# Side-chain chemistry at a nanobody–acetyltransferase interface

A surface that mixes charged and hydrophobic groups poses a particular problem for a binder, which must cover the nonpolar patches without leaving the neighbouring charges stripped of water and unpaired. The site considered here, on a GNAT-family acetyltransferase from Bacillota, was of this kind, and the binder was a nanobody. All complexes were modelled, and every binding outcome was predicted from them rather than measured.

Target sequence, possibly a single domain: MIDITRLSSHYITRFLDESDVDKILEVCQQNTLFYEYTEARPTSEQIQDDMKLTPLGIDLSAKHFFGFFADQDLVAVMDLIDGYPKPEIAYIGFFMVNQAYQGKQIGTTIIDEVVAYLRTIGKTVVRLAIDKGNPQSTHFWKKNGFEIISEADVNGWTKLVAERLLASR

Starting nanobody: QVQLVESGGGLVQPGGSLRLSCAASGSLFSDKTVGWYRQAPGEQRESVASMTPAGITNYADSVKGRFTISRDNAKNTVALQMNSLKPEDTAVYYCHAVWWAGRRGYDYWGQGTQVTVSS

Residues were numbered sequentially along each chain, not by an antibody convention. Each trial introduced mutations into the best nanobody so far, termed the parent, and was compared with it.

## The CDR3 loop and the charged contacts

In trial 1, mutating Val98 to Gly, Gly102 to Ala and Arg103 to Met was predicted to be a large setback. In the parent, Val98 grazed target Leu56, the Gly102 backbone hydrogen-bonded to target Tyr91, and Arg103 lay against target Phe94 while forming a salt bridge with target Asp50. The variant could not be placed reliably on the target, so added flexibility, crowding and lost charge could not be separated as causes.

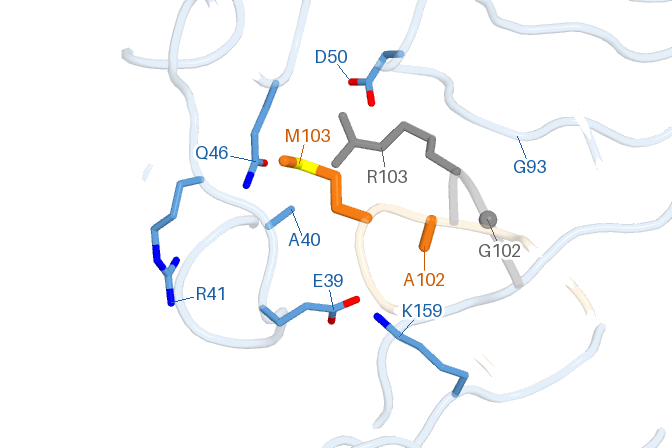
Arg103 to Met and Gly102 to Ala, overlaid on the parent's pose, with old side chains gray, new ones orange and target residues, including Asp50 and Gly93, blue. Here and below, any dashes link polar atoms that lie close in one sampled model; the description keeps to bonds found in a majority of the models.

Given Asp31 to Thr, Gly102 to Thr and Arg104 to Pro in trial 2, binding was expected to be greatly diminished. The parent's Asp31 paired with target Arg127, and its Arg104 with target Asp50. No dependable complex emerged, but neutral residues could not have kept these salt bridges, and threonine and proline may also have restricted the CDR3 backbone.

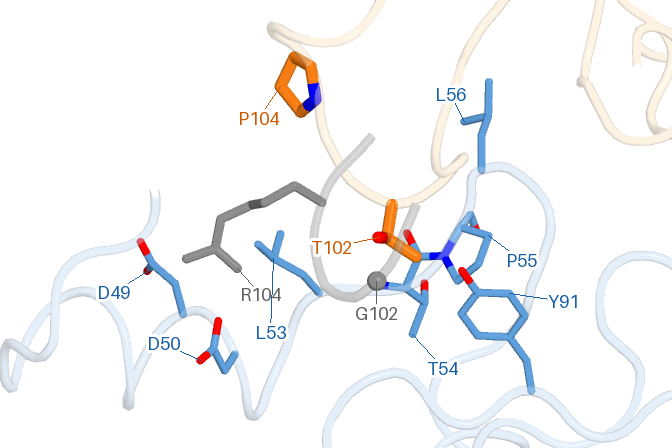
Gly102 to Thr and Arg104 to Pro, overlaid on the parent's pose near target Asp50, Leu53 and Tyr91.

With Asp31 to Gln and Arg104 to Leu in trial 3, the predicted grip was far looser than before. The binding mode was again uncertain. The same charges had been removed, this time with Gly102 intact, which suggested that at least one of the charged side chains mattered in itself.

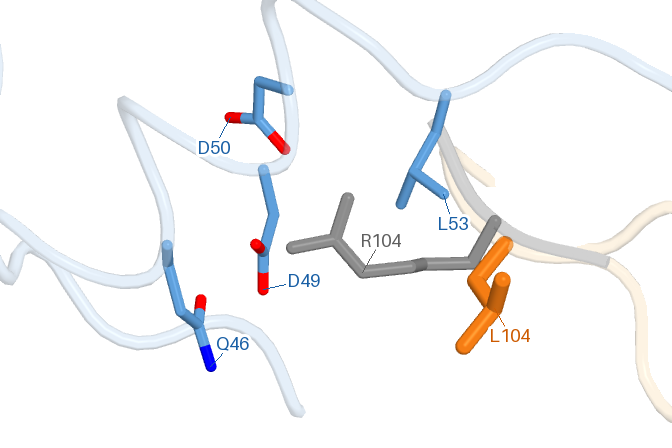
Arg104 to Leu, overlaid on the parent's pose near target Asp49, Asp50 and Leu53.

Changing Gly102 to Arg and Tyr106 to Met in trial 4 seemed to hurt modelled binding severely. The parent's Tyr106 rested against target Glu39 and Val154 and hydrogen-bonded to the glutamate. Methionine lacks both the ring and the hydroxyl, but without a trustworthy pose its effect could not be distinguished from that of the bulky arginine.

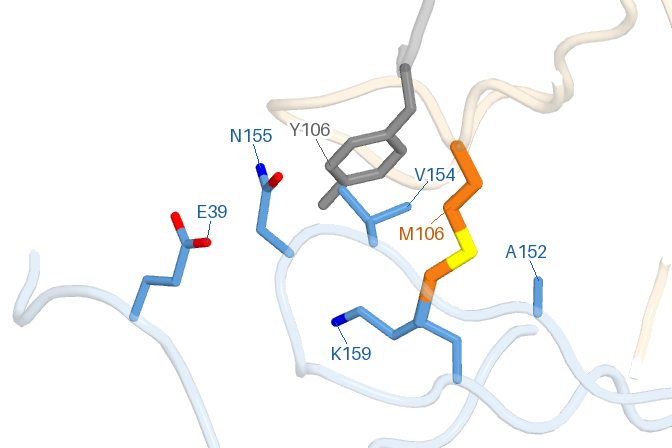
Tyr106 to Met beside target Glu39, Val154 and Lys159.

The trial 5 variant, carrying Ala54 to Pro, Arg104 to Lys and Tyr108 to Phe, was seemingly no different as a binder when modelled. Pro54 only brushed target Pro85, as alanine had, while Phe108 settled against target Val154. Lys104 gave up the salt bridge to target Asp50 and merely skirted target Glu39 and Leu53. Elsewhere, binder Asp31 gained contact with target Pro85, and binder Thr33 lost its hydrogen bond to the target Leu56 backbone. Positive charge at 104 may therefore have mattered more than a particular ion pair. The starting design remained the parent.

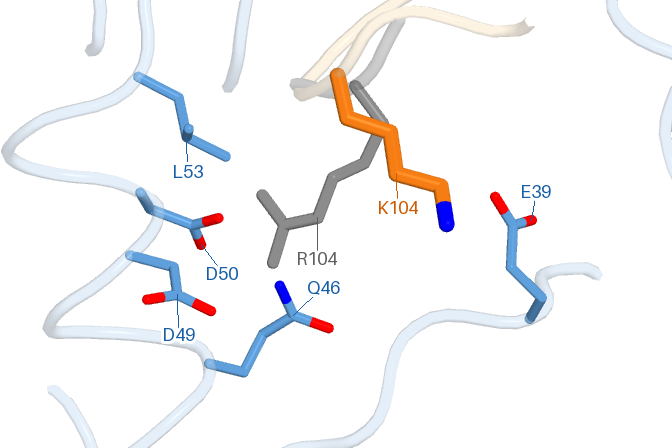
Arg104 to Lys beside target Glu39, Asp50 and Leu53.

## CDR2 together with CDR3

In trial 6, Pro53 to Met with Gly102 to Arg was likely a major setback. The parent's Pro53 sat against target Pro85, a compact contact between rigid rings that flexible methionine might reproduce poorly. The variant had no well-defined pose, however, and shared Arg102 with trial 4.

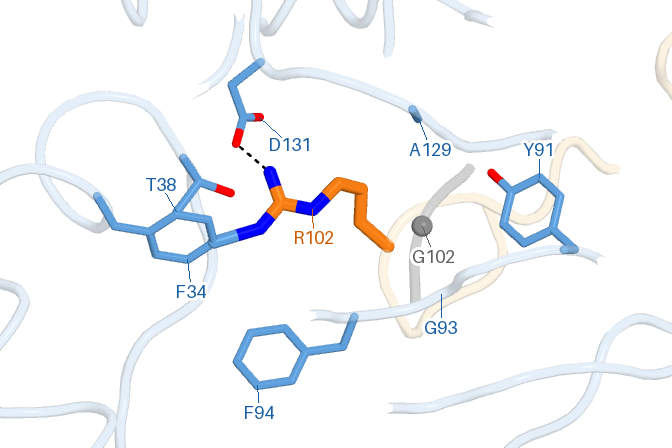
Gly102 to Arg among target Tyr91, Gly93 and Phe94.

For Thr52 to Tyr and Gly102 to Ile in trial 7, much weaker binding was expected. The parent's Thr52 lay at the fringe of target Leu56 and Gly57, and no reliable placement showed where the larger ring went. Alanine, threonine, arginine and isoleucine at 102 had now all accompanied large losses, suggesting that the backbone's approach to target Tyr91 favored glycine's small size or conformational freedom.

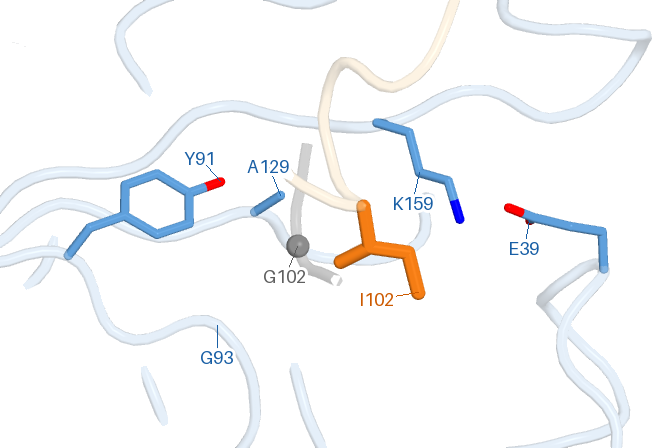
Gly102 to Ile, overlaid on the parent's pose near target Tyr91, Gly93 and Ala129.

After Pro53 to Leu and Tyr106 to Arg in trial 8, the computed hold on the target was far looser. Arginine could in principle have paired with target Glu39, but no convincing complex formed. Losing the tyrosine ring beside target Val154, or the proline ring beside target Pro85, may have outweighed any such attraction.

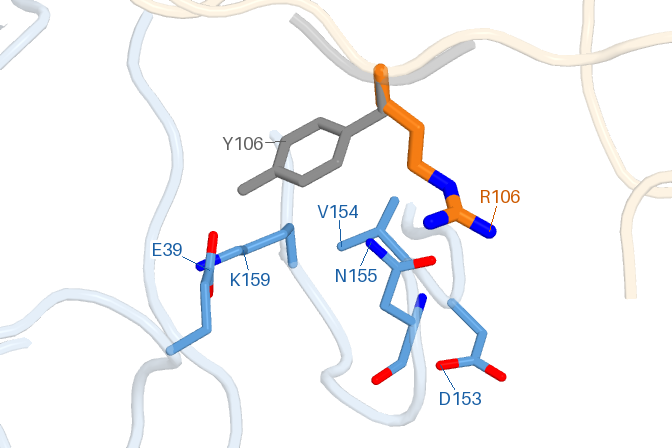
Tyr106 to Arg, overlaid on the parent's pose near target Glu39, Val154 and Lys159.

## The hydrophobic patches and their surroundings

In trial 9, Lys32 to Tyr, Asn58 to Lys and Trp99 to Phe together seemed to help predicted binding. Neither position 32 nor 58 touched the target consistently, before or after. Phe99 kept tryptophan's contacts with target Ala152 and Val154, though not Lys159, and new contacts joined binder Leu28 to target Ser150 and binder Thr52 to target Gly57. The smaller ring may have let the other loops settle closer, but no mutation could be credited individually. This variant became the parent.

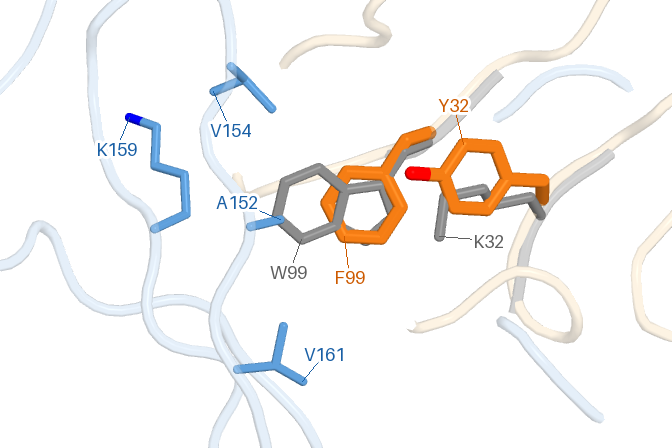
Trp99 to Phe and Lys32 to Tyr, with target Ala152, Val154, Lys159 and Val161.

Modelled with the target, the Thr52 to Ser and Pro53 to Ala variant of trial 10 appeared to be a weaker binder. Ala53 still met target Pro85, but Ser52 lost the contact with target Gly57, and the backbone of binder Asp31 no longer hydrogen-bonded to target Tyr84. Smaller, less constrained residues plausibly made CDR2 fit less closely.

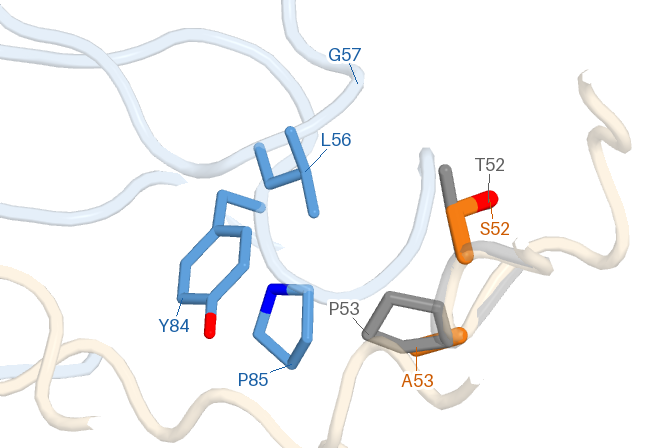
Pro53 to Ala and Thr52 to Ser beside target Gly57, Tyr84 and Pro85.

In trial 11, combining Gly102 to Ser, Arg103 to Phe and Arg104 to Asn was predicted to be a severe setback. The mutations removed the arginines that paired with target Asp50, along with the glycine bonded to target Tyr91. Although the variant's position was unresolved, the result was consistent with a preference for glycine at 102 and a cation at 104.

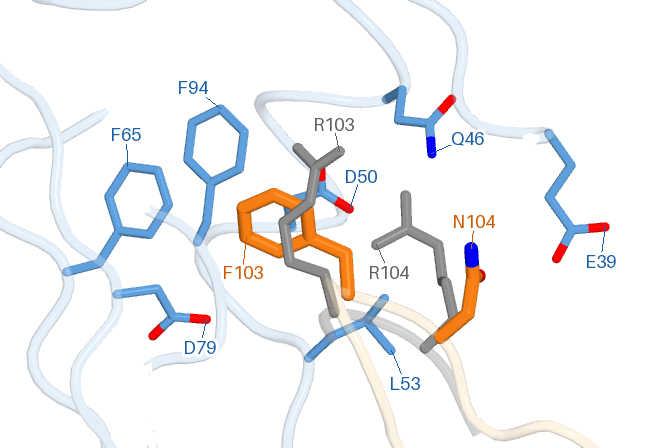
Arg103 to Phe and Arg104 to Asn near target Asp50, Leu53 and Phe94.

Given Ser27 to Gln, Leu28 to Met and Trp100 to Met in trial 12, binding was expected to fall sharply. The parent's Trp100 spanned target Leu53, Thr54, Pro55, Tyr84 and Tyr91, a broad surface that methionine would be unlikely to cover. CDR1 may also have contributed, since Ser27 had hydrogen-bonded to the target Glu151 backbone and Leu28 had lain against target Ser150 and Val161. No credible pose was available to decide between these explanations.

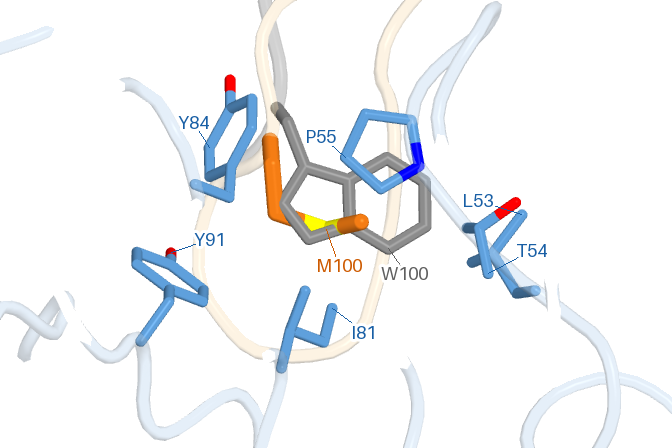
Trp100 to Met among target Leu53, Pro55, Tyr84 and Tyr91.

## The target's Pro85 loop and acidic helix

With Thr52 to Asn and Ala54 to Gly in trial 13, the predicted grip was tighter than before. Whereas threonine had touched target Gly57, Asn52 lay against target Pro85 and hydrogen-bonded to its backbone. Position 54 stayed peripheral, although glycine may have eased the turn. Binder Pro53 gained contact with target Tyr84, and binder Asp31 exchanged its backbone bond to that tyrosine for a hydrogen bond to target Ser150 and contact with target Val161. Binder Leu28 lost contact with target Ser150, and binder Thr33 lost its bond to target Leu56. The variant became the parent.

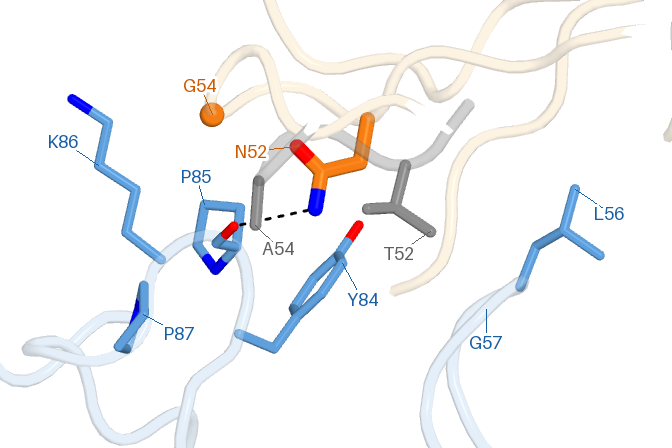
Thr52 to Asn and Ala54 to Gly beside target Gly57, Pro85 and Lys86.

Mutating Phe99 to Ala, Arg103 to Phe and Arg104 to Ala in trial 14 appeared to harm computed binding greatly. In the new parent, Phe99 covered target Ala152, Val154, Lys159 and Val161, Arg103 had moved against target Ala40, and Arg104 paired with target Asp49. The variant found no secure pose, perhaps because hydrophobic coverage and charge were lost together.

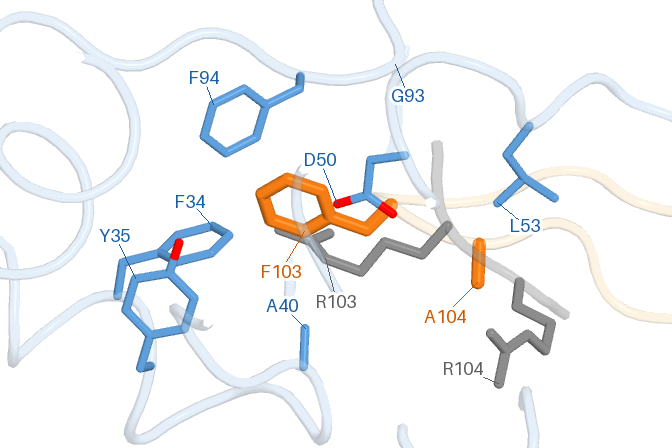
Arg103 to Phe and Arg104 to Ala near target Ala40, Asp50 and Leu53.

The Arg103 to Thr and Asp107 to His variant of trial 15 was seemingly a stronger binder in the modelled complex. In place of arginine's contact with target Ala40, Thr103 hydrogen-bonded to target Asp50 and nestled against it and target Asp79 and Gly93. Binder Tyr108 lost a bond to the target Asn155 backbone. A short hydroxyl-bearing side chain may have suited this recess. Position 107 made no persistent contact in either form, but removing its negative charge could also have helped near an acidic surface. Both mutations were carried forward.

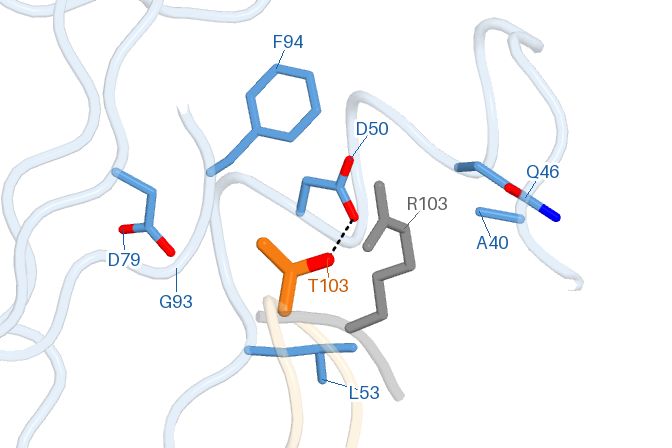
Arg103 to Thr among target Ala40, Asp50, Asp79 and Gly93.

In trial 16, Asn52 to Ser with Arg104 to Leu was likely a large step backward. Ser52 kept the hydrogen bond to target Pro85 but lost the packing. Leu104 lay against target Leu53, whereas arginine had only skimmed target Glu39 and Gln46. Although binder Ile56 gained contacts along target Pro85 to Pro87, binder Asp31 lost its salt bridge to target Arg127, and binder Trp100 and Ala101 parted from target Tyr84 and Lys159, respectively. The new packing apparently could not compensate for these losses or the missing charge.

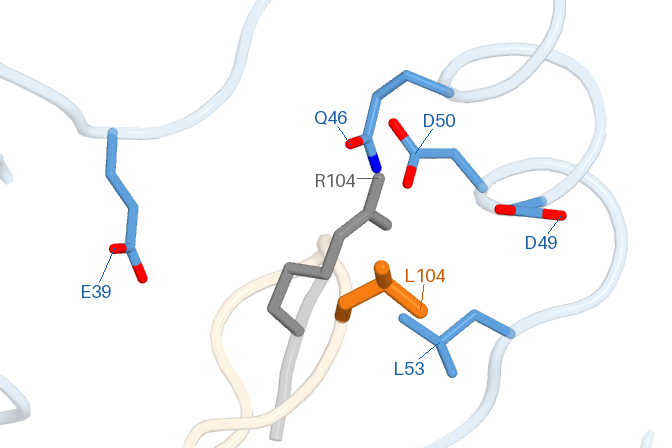
Arg104 to Leu beside target Glu39, Gln46 and Leu53.

## The interface as a whole

The best design came from trial 15 and was predicted to bind far better than the starting nanobody. It carried Lys32 to Tyr, Thr52 to Asn, Ala54 to Gly, Asn58 to Lys, Trp99 to Phe, Arg103 to Thr and Asp107 to His.

Final nanobody: QVQLVESGGGLVQPGGSLRLSCAASGSLFSDYTVGWYRQAPGEQRESVASMNPGGITKYADSVKGRFTISRDNAKNTVALQMNSLKPEDTAVYYCHAVFWAGTRGYHYWGQGTQVTVSS

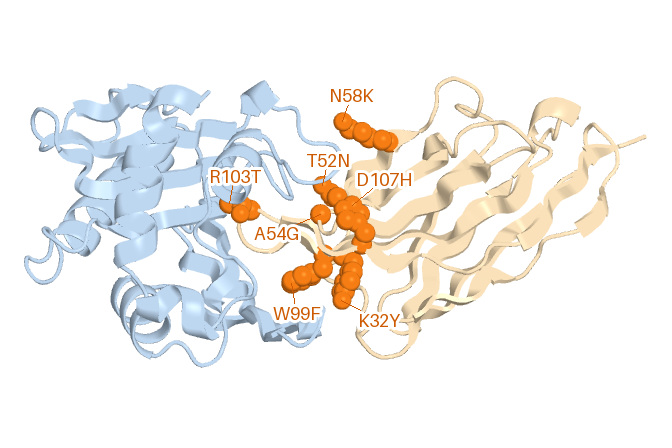
The final complex, with the target pale blue, the binder pale orange and side chains that differ from the start as orange spheres.

The predictions favored an interface centred on CDR3, with Phe99 on the target's Ala152 and Val154 patch, the broad Trp100 ring against target Pro55, Tyr84 and Tyr91, and Tyr106 offering a ring and hydroxyl to target Glu39. Between these aromatics, they favored glycine at 102, a compact hydrogen-bond donor at 103 facing target Asp50, and a positive residue at 104, even without a salt bridge. In the other loops, acidic Asp31 paired with target Arg127, the Asn52 amide and Pro53 ring engaged the target's Pro85 loop, and Lys58 ultimately hydrogen-bonded to the target Gly57 backbone.

The predictions disfavored adding a side chain at binder position 102, neutralizing 31 or 104, removing the aromatic rings at 99, 100 or 106, replacing Pro53, and placing serine or tyrosine at 52. Because every trial combined mutations, each of these preferences remained an inference from changes made together.